The target was a carrier domain-containing protein from Methylocystaceae, and the sequence used may represent a single domain of it. Its binding site combined a largely hydrophobic helical surface with an adjoining stretch, mostly loop, that offered charged side chains and exposed backbone.

Target sequence: MIETICSAIEDKGHLSVASLALDADLYAAGLSPFAAIQVMLELERRLDVEFPKSMLNRRSMATIGMIASLLGALQADAGRLQAA

The starting binder was a 121-residue nanobody (VHH): EVQLVESGGGLVQPGGSLTLSCAASGSIFRILQMAWYRQAPGKKRELVAGILDSGDMNYMDSVKGRFTISRDNAKNSVYLQMNSLRAEDTAVYYCTAALVTVERSRIREYWGQGTLVTVSS

All structures and binding effects described here were predicted by computation, and none was measured in a laboratory. Residues are numbered sequentially along each chain, not by an antibody scheme. Each binder mutant was made from, and compared with, the best design up to that point, called the parent.

The edit p.Ser105Arg replaced a CDR3 serine that lay against target Glu50. It was evaluated for its effect on binding, and the prediction was unfavorable. The mutant could not be placed reliably on the target, so no contacts were available to explain the result. The starting design remained the parent.

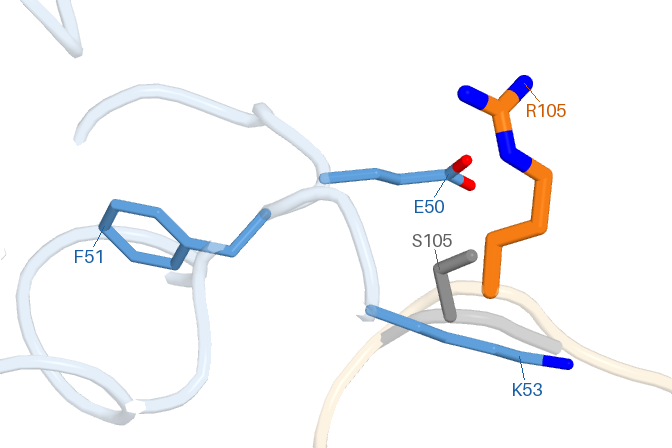
Binder edit p.Ser105Arg is shown with target Glu50, Phe51 and Lys53, with the old side chain in gray, the new one in orange and target residues in blue. Dashes in these pictures mark polar contacts in a single prediction; some don't hold up in repeat predictions, and the text doesn't count them.

In CDR2, p.Leu52Thr changed a leucine that packed against target Pro33 and Phe34. Following this edit, the modelled complex showed improved binding. Thr52 kept both contacts and added target Ile37. Binder Gln33 also gained hydrogen bonds to target Gln38 and the Phe34 backbone, and binder Asp56 reached target Pro33. The smaller side chain may have let its neighbors settle closer to the helix. The edit was carried forward.

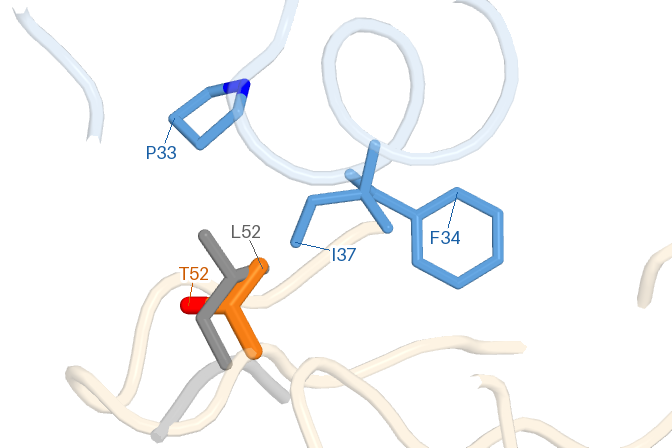
Binder edit p.Leu52Thr is shown with target Pro33, Phe34 and Ile37.

The edit p.Ile107Leu altered a CDR3 residue that touched target Met40, Leu41, Glu44 and Leu56 and hydrogen-bonded to Glu44 through its backbone. Introducing it raised the predicted affinity. Leu107 kept the packing except with Met40, and its backbone now paired with that of target Phe51. Binder Tyr37 and Asp56 gained hydrogen bonds to target Gln38 and the Phe34 backbone, respectively, and binder Ala98 met target Leu41, while binder Thr52, Val100 and Thr101 each lost a contact. Moving the side-chain branch away from the backbone may have eased the pairing with Phe51. This mutant became the parent.

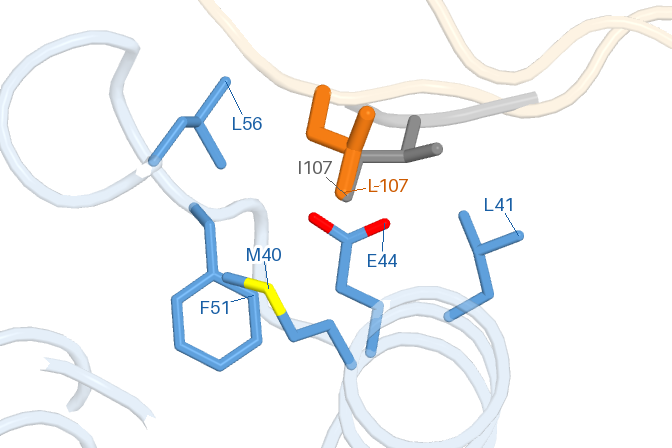
Binder edit p.Ile107Leu is shown with target Met40, Leu41, Glu44, Phe51 and Leu56.

In CDR1, p.Ala35Met enlarged an alanine that had no consistent target contact in the parent. The computed effect on binding was unfavorable. Met35 reached target Phe34, but binder Asp56 lost its hydrogen bond to that residue's backbone, suggesting that the added bulk shifted the fit around the ring. Alanine was retained.

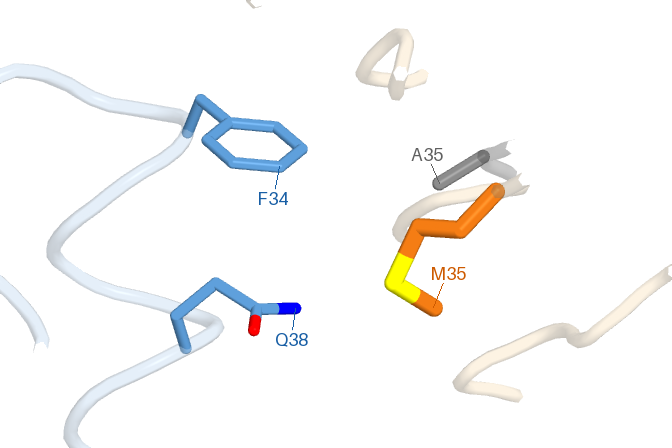
Binder edit p.Ala35Met is shown with target Phe34 and Gln38.

The edit p.Gly50Tyr replaced a CDR2 glycine that only grazed target Phe34. Following the change, predicted binding was severely impaired, and no dependable bound arrangement emerged. A tyrosine may have occupied space needed by Phe34, although no contacts could confirm this. Glycine was retained.

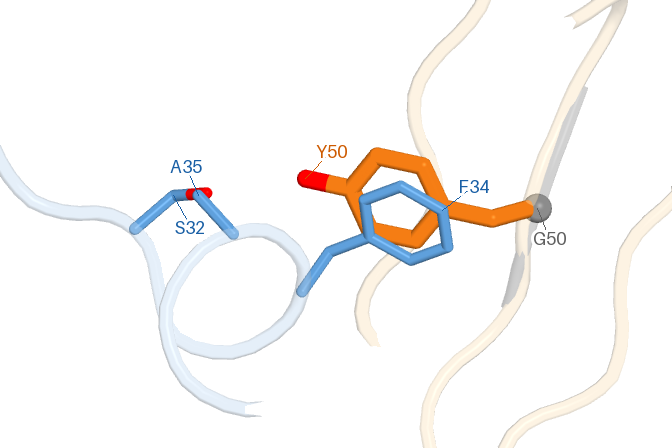
Binder edit p.Gly50Tyr is overlaid on the parent's pose, with target Ser32, Phe34 and Ala35.

The mutant p.Arg104Glu + p.Arg108Tyr + p.Glu109Asp changed two CDR3 arginines that formed salt bridges with target Glu50, along with a glutamate that rested on target Leu41. Introducing these edits greatly lowered the expected affinity. The binder's position became uncertain. Removing two positive charges and adding a negative one near Glu50 was a plausible cause, but the individual effects could not be separated. The parent was kept.

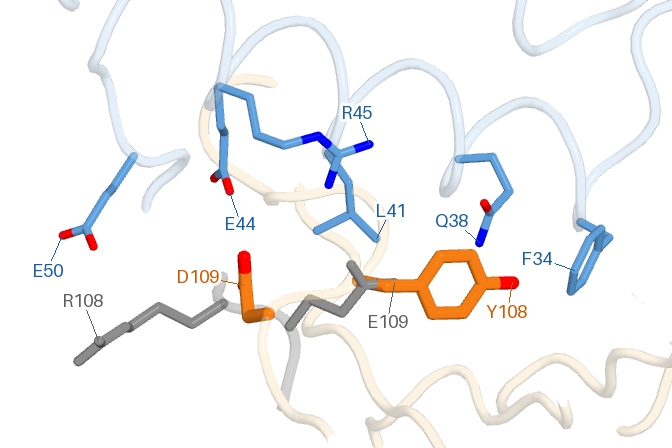
Binder edits p.Arg108Tyr + p.Glu109Asp are overlaid on the parent's pose, with target residues including Gln38, Leu41, Glu44 and Glu50.

The edit p.Leu107Thr replaced the leucine that contacted target Leu41, Glu44 and Leu56 and paired with the Phe51 backbone. The prediction for binding was strongly unfavorable. Thr107 touched only target Met40 and Leu41. The backbone bond to Phe51 disappeared, as did those from binder Ser105 to target Lys53 and from binder Asp56 to target Phe34, although two polar contacts formed elsewhere. Threonine was probably too short and polar to anchor the loop in this hydrophobic patch, and leucine was kept.

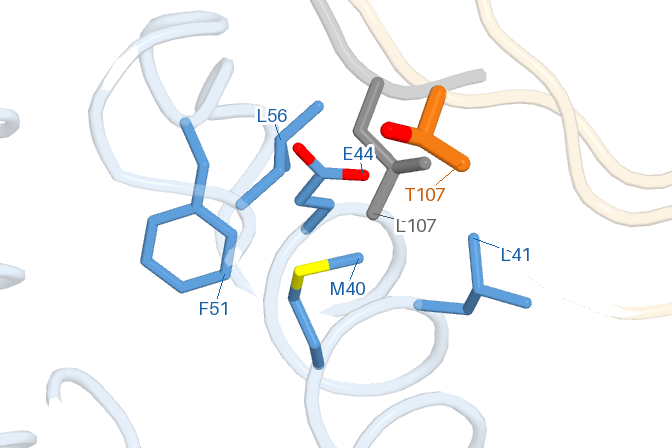
Binder edit p.Leu107Thr is shown with target Met40, Leu41, Glu44, Phe51 and Leu56.

In p.Phe29Met + p.Leu32Val + p.Arg106Lys, the two original CDR1 residues touched target Lys53 and Leu56, respectively, while the CDR3 arginine lay on target Glu50 and Pro52 and hydrogen-bonded to the Glu50 backbone. Following these edits, the modelled complex showed essentially unchanged binding. Met29 still met target Lys53, Val32 switched to target Ile37, and Lys106 kept only its packing against Glu50. These positions appeared to tolerate conservative changes, though opposing effects could have cancelled. The edits were not carried forward.

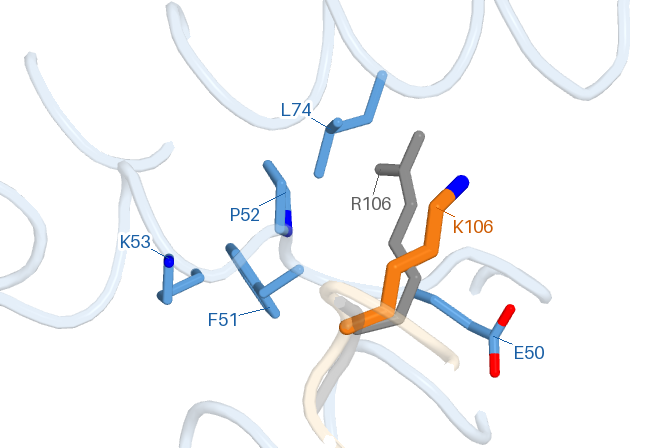
Binder edit p.Arg106Lys is shown with target Glu50, Phe51, Pro52, Lys53 and Leu74.

The mutant p.Gln33Met + p.Arg106Thr + p.Glu109Arg spanned CDR1 and CDR3. Binder Gln33 had packed against target Phe34 and Ile37, with hydrogen bonds to Gln38 and the Phe34 backbone. Binder Arg106 had engaged target Glu50 and Pro52, and binder Glu109 had touched target Leu41. Introducing the three edits raised the predicted affinity.

Met33 kept the packing without the hydrogen bonds. Thr106 hydrogen-bonded to target Glu50 and lay along Glu50, Phe51 and Pro52, while Arg109 kept Leu41 and added a hydrogen bond to target Gln38. Binder Thr52 regained target Ile37, whereas binder Leu107 lost target Glu44 and binder Arg108 lost its salt bridge to Glu50. Methionine may have suited the nonpolar helix face while arginine took over the bond to Gln38, but no edit could be credited alone. All three were carried forward.

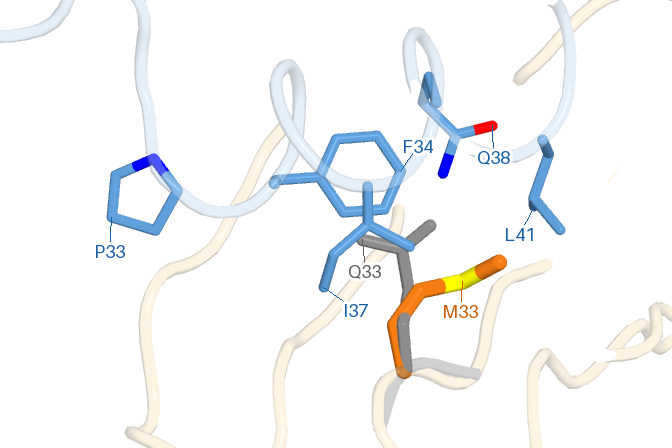
Binder edit p.Gln33Met is shown with target Pro33, Phe34, Ile37, Gln38 and Leu41.

In CDR2, p.Asp56Gln replaced an aspartate that touched target Pro33 and hydrogen-bonded to the Phe34 backbone. Its computed effect on binding was unfavorable. Gln56 preserved both interactions and binder Arg108 gained packing with target Glu50, so the contacts did not explain the decline. One possibility was that a negative charge better suited the backbone amides at the start of the target helix. Aspartate was retained.

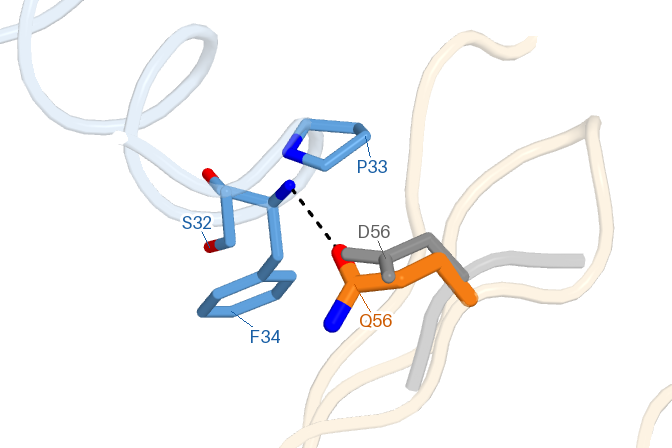
Binder edit p.Asp56Gln is shown with target Ser32, Pro33 and Phe34.

The mutant p.Ile51Asn + p.Asp56Glu + p.Arg108Tyr changed the same aspartate, a CDR2 isoleucine that brushed target Phe34, and a CDR3 arginine now in marginal contact with target Glu50. Following these edits, the complex showed greatly impaired predicted binding. Glu56 kept the aspartate's contacts and added a hydrogen bond to target Ser32 and packing with Phe34. Asn51 and Tyr108 stayed marginal, and binder Leu107 exchanged target Met40 for Glu44. These contacts did not account for so large a loss, which may instead have reflected disturbed packing within the nanobody or the removed positive charge. The parent was kept.

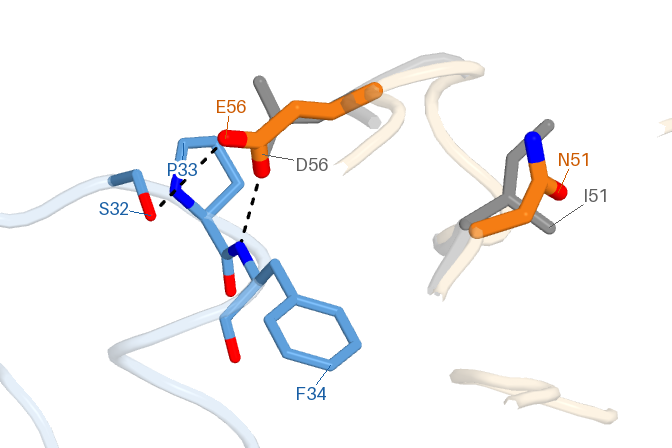
Binder edits p.Ile51Asn + p.Asp56Glu are shown with target Ser32, Pro33 and Phe34.

The edit p.Leu107Phe replaced a leucine that, in this parent, sat against target Met40, Leu41 and Leu56 and paired with the Phe51 backbone. Introducing it sharply lowered the modelled affinity. Phe107 kept all of these interactions and added packing with Phe51, and binder Arg108 recovered its salt bridge. However, binder Arg30 lost its hydrogen bond to the target Leu56 backbone, and binder Thr106 lost target Pro52. The ring was perhaps too bulky to fit without displacing other parts of the interface. Leucine was retained.

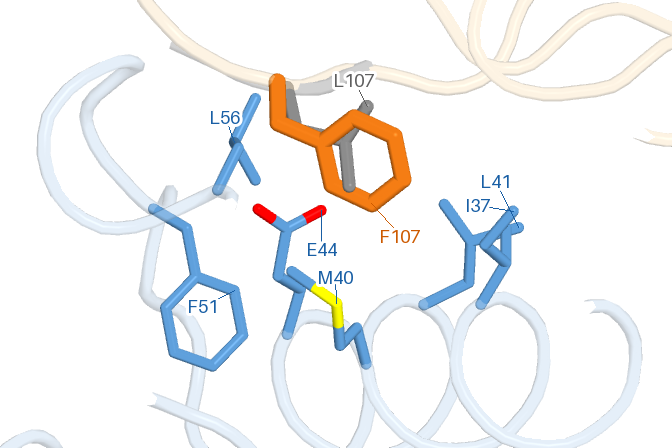
Binder edit p.Leu107Phe is shown with target Ile37, Met40, Leu41, Glu44, Phe51 and Leu56.

The edit p.Arg108Asn changed only the CDR3 arginine that lightly touched target Glu50. The prediction for binding was strongly unfavorable, and the complex could not be modelled with confidence. The arginine's slight contact did not explain this, but its charge may have complemented the acidic surface, or its side chain may have supported the loop's shape. Arginine was kept.

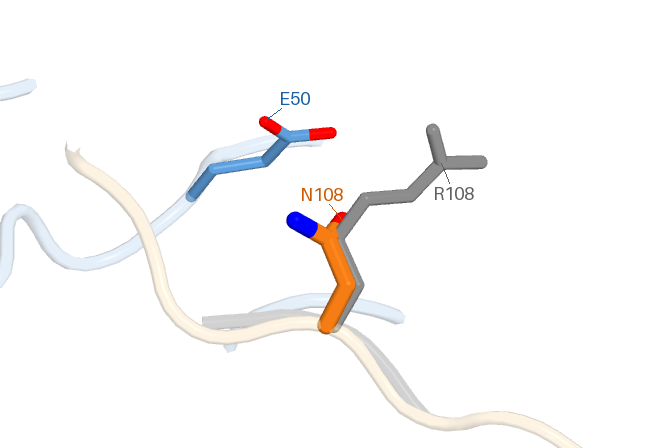
Binder edit p.Arg108Asn is overlaid on the parent's pose, with target Glu50.

In p.Asn58Trp + p.Thr106Leu + p.Arg109Ile, the CDR2 asparagine had touched target Phe34, while the CDR3 threonine and arginine had combined packing with hydrogen bonds to target Glu50 and Gln38, respectively. Following these edits, computed binding was much weaker. Trp58 met target Phe34, Leu106 met Glu50 and Pro52, and Ile109 met Leu41, but both hydrogen bonds were gone. Their loss, or crowding by the tryptophan, may have outweighed contacts regained by binder Leu107 and Arg108. None of the edits was adopted.

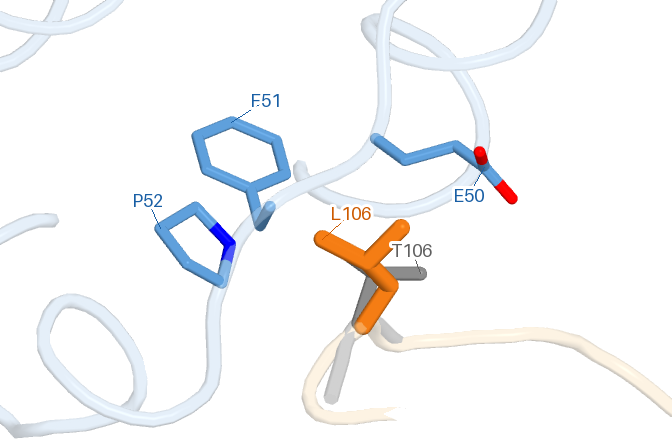
Binder edit p.Thr106Leu is shown with target Glu50, Phe51 and Pro52.

The edit p.Leu107Gly removed the side chain that contacted target Met40, Leu41 and Leu56. Introducing it greatly lowered the predicted affinity, and no reliable binding geometry was obtained. Glycine presumably left the hydrophobic patch uncovered and made CDR3 more flexible. The parent was retained.

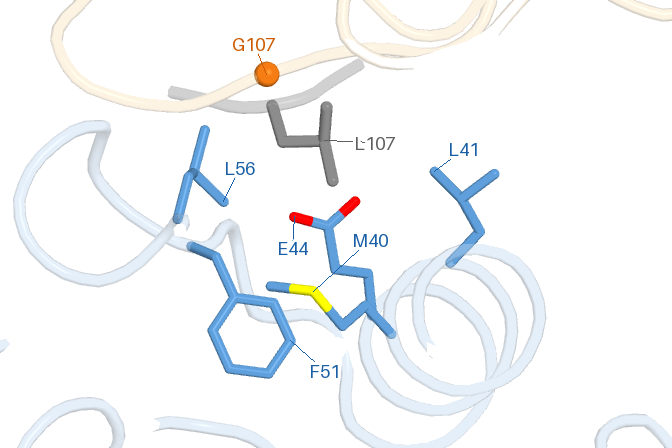
Binder edit p.Leu107Gly is overlaid on the parent's pose, with target Met40, Leu41, Glu44, Phe51 and Leu56.

In p.Arg30Ser + p.Met33Leu + p.Asp56Ser, the arginine and aspartate had hydrogen-bonded to the backbones of target Leu56 and Phe34, respectively, and the methionine had covered target Phe34 and Ile37. The computed effect on binding was strongly unfavorable. Ser30 made no lasting contact, Ser56 kept only target Pro33, and Leu33 extended the methionine's packing to target Gln38. Binder Arg108 regained its salt bridge. The serines were probably too short to maintain the two bonds to the target backbone, although a contribution from the leucine could not be excluded. The parent was kept.

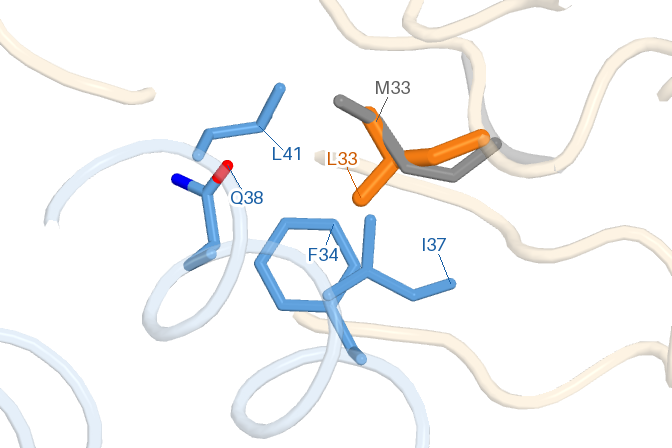
Binder edit p.Met33Leu is shown with target Phe34, Ile37, Gln38 and Leu41.

The highest-ranked design of the series carried p.Gln33Met + p.Leu52Thr + p.Arg106Thr + p.Ile107Leu + p.Glu109Arg. Its predicted binding was far better than that of the starting nanobody, and its interface was modelled with confidence.

Final sequence: EVQLVESGGGLVQPGGSLTLSCAASGSIFRILMMAWYRQAPGKKRELVAGITDSGDMNYMDSVKGRFTISRDNAKNSVYLQMNSLRAEDTAVYYCTAALVTVERSTLRRYWGQGTLVTVSS

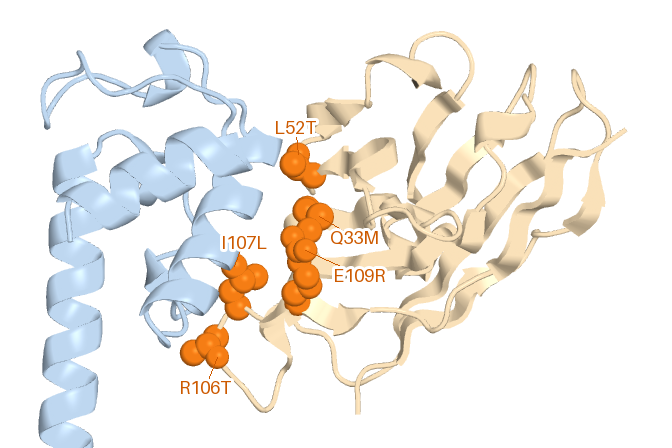
The whole final complex is shown with the target in pale blue, the binder in pale orange and the side chains that differ from the start as orange spheres.

Overall, the predictions favored a closely sized hydrophobic anchor at binder position 107, lying on target Met40, Leu41 and Leu56 with its backbone paired to Phe51. Leucine ranked above isoleucine, and far above threonine, glycine and phenylalanine. Around target Phe34 they favored small binder residues, namely Ala35, Gly50 and Thr52, over the larger alternatives tested. Binder Met33 on the same helix was favored as part of a set with Thr106 and Arg109, which hydrogen-bonded to target Glu50 and Gln38.

At the polar margins, the predictions favored binder Asp56 beside the target Phe34 backbone and binder Arg108 near target Glu50. Support for binder Arg104 at Glu50, and for binder Arg30 at the target Leu56 backbone, came only from combined edits. The changes to avoid, according to the models, were added bulk around target Phe34, a larger or smaller residue at binder position 107, loss of binder Arg108, and combinations that stripped the surrounding hydrogen bonds, even when they added packing elsewhere.